Engineer: The target is the translesion error-prone DNA polymerase V autoproteolytic subunit from Pantoea.

Target sequence: MSASFTLQLAADEPQDLALPLFLERVPAGFPSPAQDYVESELNLHQYCVKHPAATFFLRASGNSMTSAGMRDGDLLVIDRAVTPEHGDTIVATADGEFIVRQLQLRPRLALRSLTPPHQAIYINPDELDIFGVVTHFIHSTRSK

Starting nanobody, numbered sequentially: EVQLVESGGGLVQAGGSLRLSCVASGITLSDRELAWYRQPPGNERDWVATIYKEDTAYADSVKGRFTVSRDNAKNTLYLQMNSLEPEDTATYYCWDITSRIWGQGTLVTVSS

Analyst: Every structure and outcome here comes from a prediction model, with no binding measurements behind it.

Engineer: What does I97->V do in the nanobody's CDR3?

Analyst: It ranks worse than the starting design, which remains the incumbent. I97 rests against the target's L103 and L105. Valine is a carbon shorter and may cover these leucines less well, but the model cannot place the variant reliably, so its contacts are unknown.

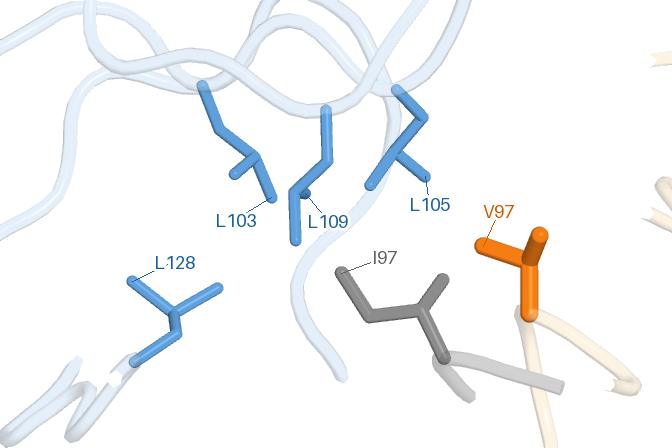
I97->V near target L103, L105, L109 and L128, with the old side chain gray, the new one orange and target residues blue. Dashes in these pictures mark polar contacts in a single prediction; the text counts only contacts that most of the models share.

Engineer: How about E33->Y + Y52->F + A57->L + I97->V?

Analyst: The calculation strongly disfavors it. In the incumbent, E33 of CDR1 forms a salt bridge with target R106, while Y52 and A57 of CDR2 meet target R106 and P107, respectively. Tyrosine cannot supply that charge pairing, but with four substitutions and an uncertain binding mode, none can be singled out.

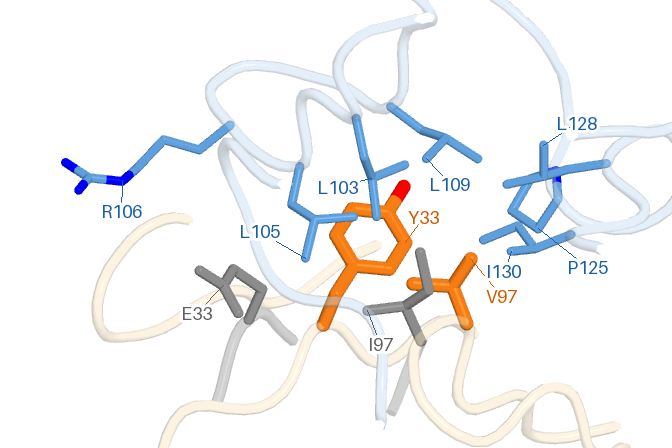
E33->Y and I97->V with target residues including L103, L105 and R106.

Engineer: And R100->Y, in CDR3?

Analyst: Predicted affinity falls. R100 only grazes the target's P84 and I130, and the tyrosine variant has no dependable placement. Such faint contacts do not explain the drop.

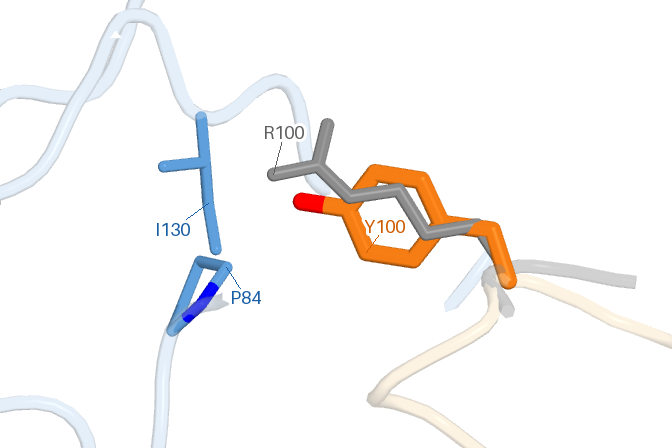
R100->Y beside target P84 and I130.

Engineer: What happens with A57->K + I97->V + T98->I + R100->G?

Analyst: That design is much less likely to bind, by the model, and its position on the target is unresolved. Lysine adds a positive charge near the target's arginine-flanked P107, isoleucine removes a hydroxyl from the CDR3 residue touching target T83, and glycine may loosen the loop. Any could add to the effect of V97.

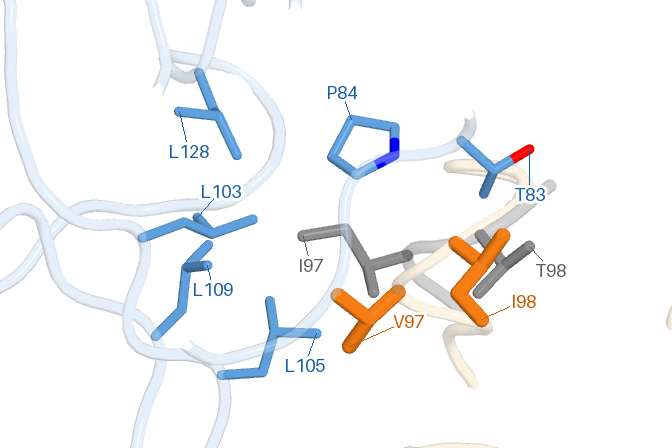
I97->V and T98->I laid onto the earlier design's pose, near target T83, P84, L103 and L105.

Engineer: What about Y52->H + I97->M + T98->D + R100->S?

Analyst: It ranks far worse, and no trustworthy complex emerges. The ring against target R106 becomes smaller and more polar, while CDR3 loses a positive charge, gains a negative one and brings a more flexible side chain to the target's leucines. Their effects cannot be separated.

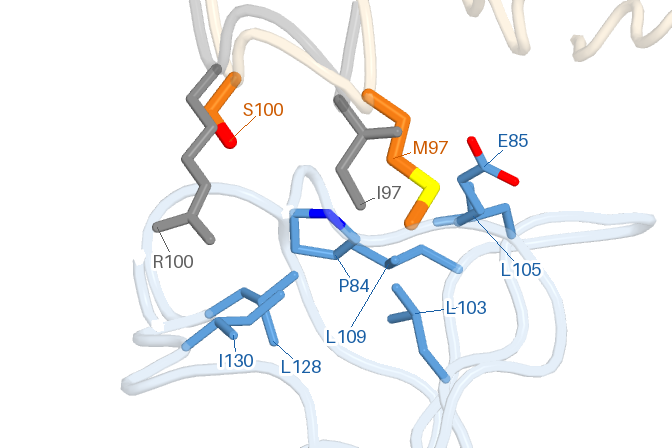
I97->M and R100->S laid onto the earlier design's pose, near target P84, L103, L105 and I130.

Engineer: How does E33->D + T50->D + A57->S + I97->V fare?

Analyst: Predicted affinity rises, and this becomes the incumbent. D33 keeps the salt bridge to target R106 and the contact with L105. In CDR2, D50 hydrogen-bonds to the target backbone at R108, where T50 used P107, and S57 still meets P107. V97 retains target L105 but loses L103. Since I97->V alone ranks worse, its effect is probably offset or altered by the others, though none earns individual credit.

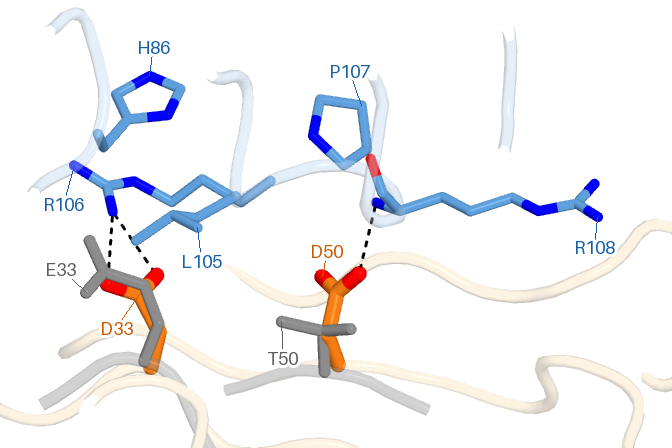
E33->D and T50->D with target H86, L105, R106, P107 and R108.

Engineer: From there, what does D50->N + Y52->M + S57->G + W95->D give?

Analyst: A large fall in predicted affinity, with no clear docking arrangement. The starting design uses W95 of CDR3 to cover target L109 and P125, and a small, charged aspartate seems a poor match for those nonpolar side chains. But the ring against target R106 disappears too, so the cause is not isolated.

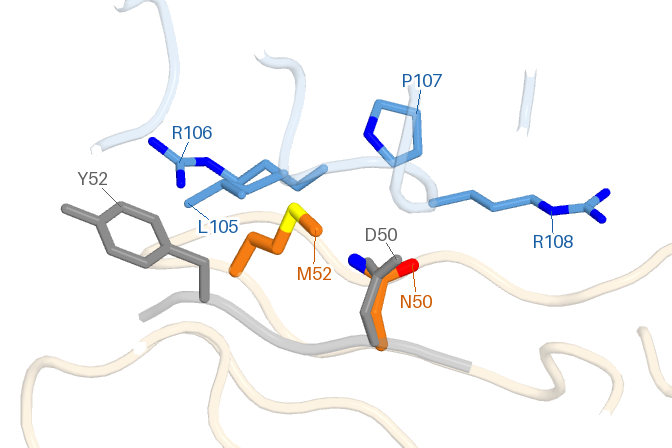
D50->N and Y52->M laid onto the earlier design's pose, near target L105, R106, P107 and R108.

Engineer: And D50->W alone?

Analyst: This ranks worse than the incumbent. Tryptophan lies against target R106 and P107 but gives up the hydrogen bond to the R108 backbone. Added bulk apparently does not make up for that polar contact.

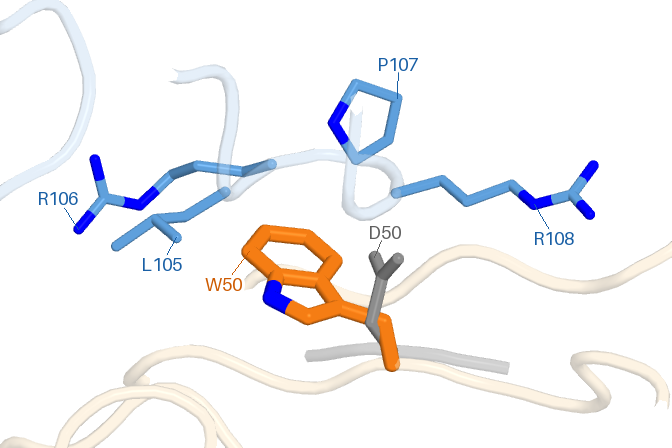
D50->W beside target L105, R106, P107 and R108.

Engineer: What does S57->F do?

Analyst: The calculation favors it, so F57 is carried forward. Serine touches only P107 on the target, whereas phenylalanine reaches R106 as well. An aromatic face suits both a proline ring and an arginine side chain, which may explain the gain. A close approach of like charges, nanobody E44 and target E127, also disappears and could contribute.

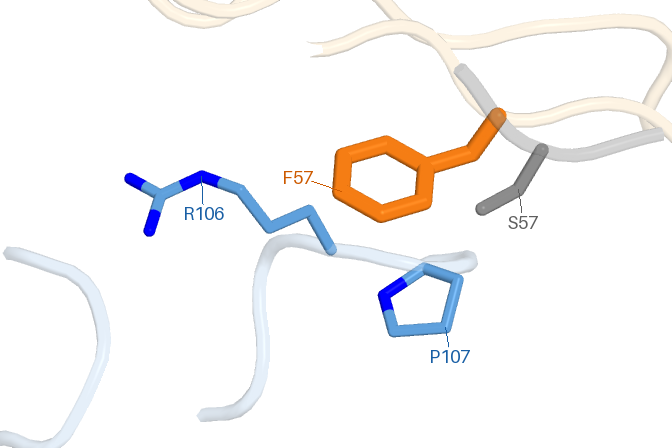
S57->F beside target R106 and P107.

Engineer: What is the result of F57->E + W95->F + V97->Q + T98->W?

Analyst: Binding becomes much less likely, by the model, which settles on no convincing placement. The set removes the ring over target R106 and P107, shrinks the one at P125, puts a polar amide by L105 and adds bulk at T83. Lost nonpolar contact is a plausible cause, though no single substitution is implicated.

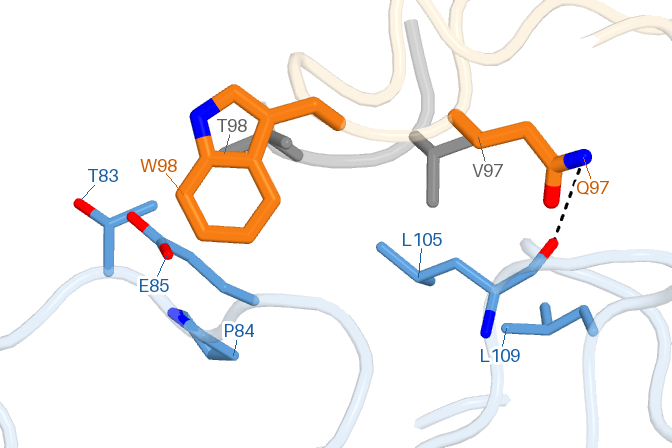
T98->W and V97->Q with target T83, P84, E85, L105 and L109.

Engineer: How does Y52->L compare?

Analyst: It ranks far worse. Y52 lies against target R106, and with leucine the complex becomes uncertain. Hydrophobicity alone seems insufficient here, perhaps because arginine's flat, charged end pairs better with an aromatic ring.

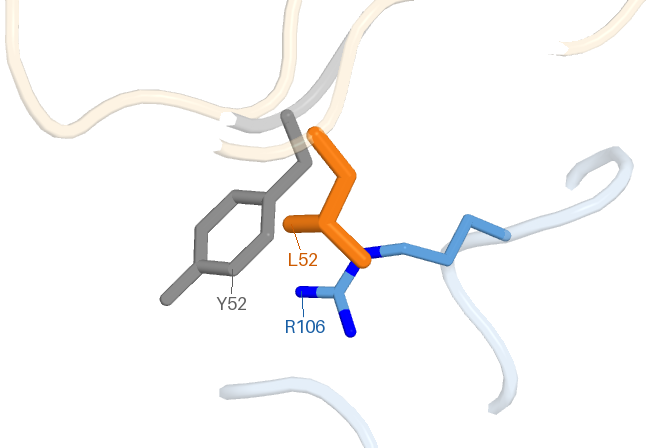
Y52->L laid onto the earlier design's pose, beside target R106.

Engineer: And T98->V?

Analyst: The calculation disfavors it. Both side chains touch target T83 and have nearly the same shape. Threonine's hydroxyl may matter, but the contacts do not show why.

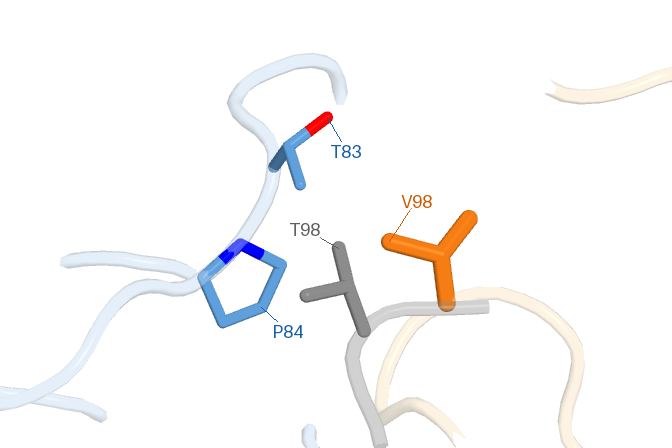
T98->V beside target T83 and P84.

Engineer: What about D50->T?

Analyst: Predicted affinity rises sharply, making this the incumbent. The restored threonine trades the hydrogen bond to the target's R108 backbone for one to the P107 backbone, and also touches R106. Elsewhere, the nanobody's R45 gains a backbone hydrogen bond with target N124, and W95 picks up target L105 and L128. I infer that threonine lets the whole interface seat better, and that the earlier group containing D50 may have improved despite it.

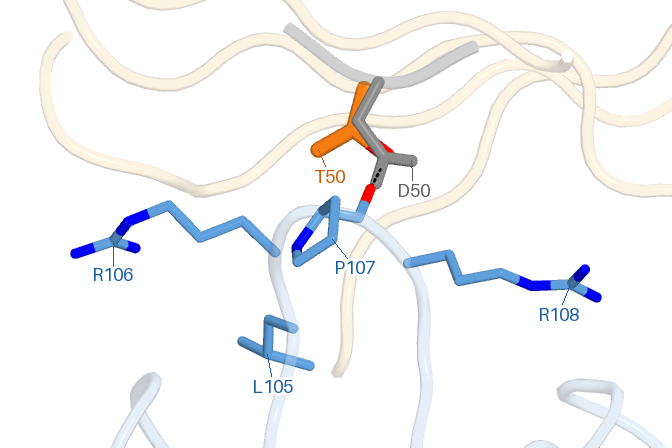
D50->T beside target L105, R106, P107 and R108.

Engineer: How does D33->E + Y52->F + F57->P + V97->E turn out?

Analyst: It ranks far below the incumbent and cannot be positioned with any certainty. E33 can bridge to target R106, as the starting design shows. More suspect are proline, which removes the aromatic contact with R106 and P107 and constrains the backbone, and E97, which brings charge to the target's nonpolar P84 and L105. Neither is tested alone.

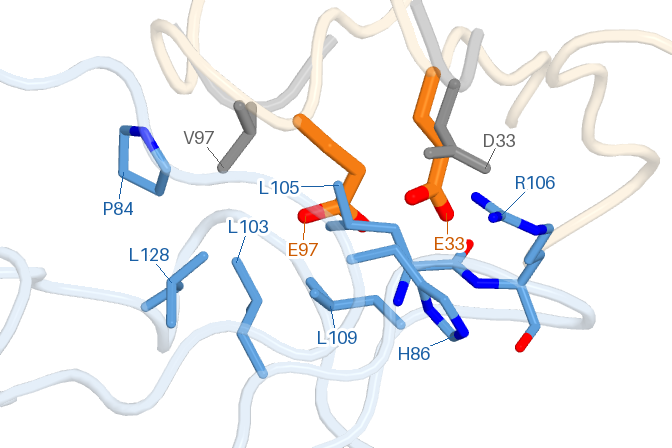
D33->E and V97->E laid onto the earlier design's pose, near target P84, L105 and R106.

Engineer: And R32->N + Y52->W + F57->I + V97->F?

Analyst: The calculation disfavors this heavily. In CDR1, R32 brushes target T83, while N32 has no stable contact. W52 still meets target R106, but I57 keeps only P107. F97 holds target L105 and trades P84 for L109, while the nanobody's W95 loses L105, L109 and L128. The larger F97 may be crowding out W95, although the other substitutions could share responsibility.

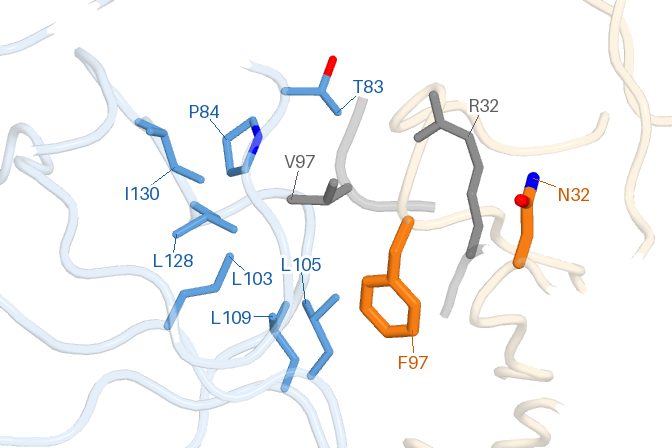
V97->F and R32->N with target residues including T83, P84, L105, L109 and L128.

Engineer: What does Y52->F do by itself?

Analyst: Predicted affinity is about unchanged, and the incumbent keeps Y52. Phenylalanine meets target R106 as tyrosine does. Together with the leucine result, this suggests that the ring matters and the hydroxyl adds little.

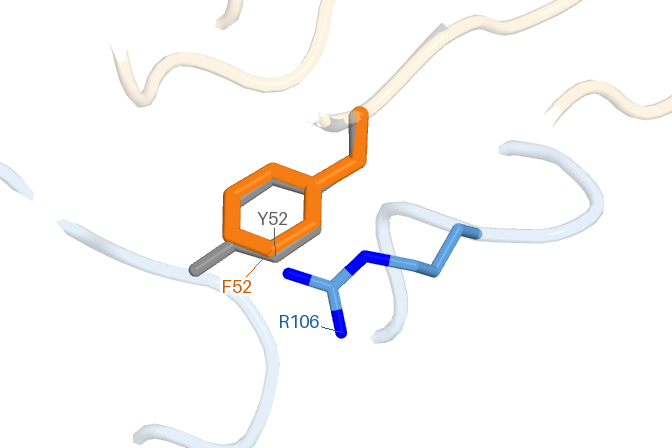
Y52->F beside target R106.

Engineer: What about D33->T + T50->M + Y52->R + F57->Y?

Analyst: The design is far less likely to bind, by the model, and has no reliable binding mode. T33 cannot form the salt bridge to target R106, M50 lacks the hydroxyl for the P107 backbone, and R52 replaces a ring with a like charge beside R106. These could all hurt, and the effect of Y57 cannot be read separately.

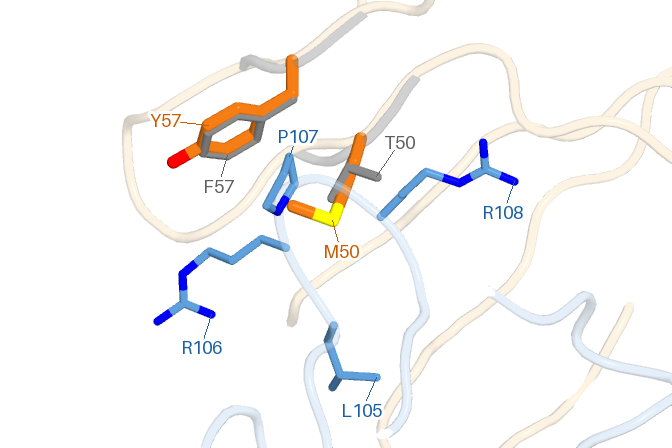
T50->M and F57->Y laid onto the earlier design's pose, near target L105, R106, P107 and R108.

Engineer: Which design is best overall?

Analyst: The incumbent established by D50->T. It differs from the start by E33->D + A57->F + I97->V, ranks far better, and has a confidently predicted interface.

Final sequence: EVQLVESGGGLVQAGGSLRLSCVASGITLSDRDLAWYRQPPGNERDWVATIYKEDTFYADSVKGRFTVSRDNAKNTLYLQMNSLEPEDTATYYCWDVTSRIWGQGTLVTVSS

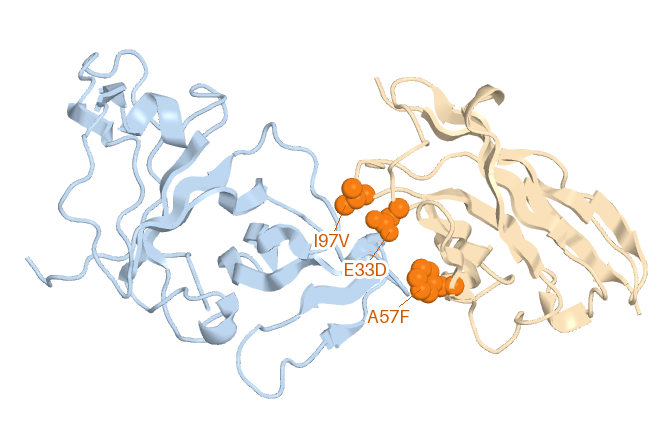
The final complex, with the target pale blue, the nanobody pale orange and side chains that differ from the start as orange spheres.

Engineer: So what does this target want from a binder?

Analyst: The predictions favor surrounding R106 and P107 in the target's loop. On the nanobody, that means an acidic residue at 33 for the salt bridge, threonine at 50 for the backbone hydrogen bond, tyrosine or phenylalanine at 52, and phenylalanine at 57.

Next to that, the best design covers the target's L105, L109, P125 and L128 with W95, while a compact, nonpolar V97 meets P84 and L105. Valine there depends on context, since it ranks worse than isoleucine in the starting design. Framework residues complete the modelled interface, though none is varied: W47 meets target P107 and R108, Y37 and W102 flank P125, and R45 and W102 make a salt bridge and a hydrogen bond, respectively, with D126.

The predictions argue against leucine at 52, tryptophan or aspartate in place of T50, valine at 98 and tyrosine at 100. Charge or bulk at 97 and loss of W95 also look risky, but that evidence comes only from combined substitutions.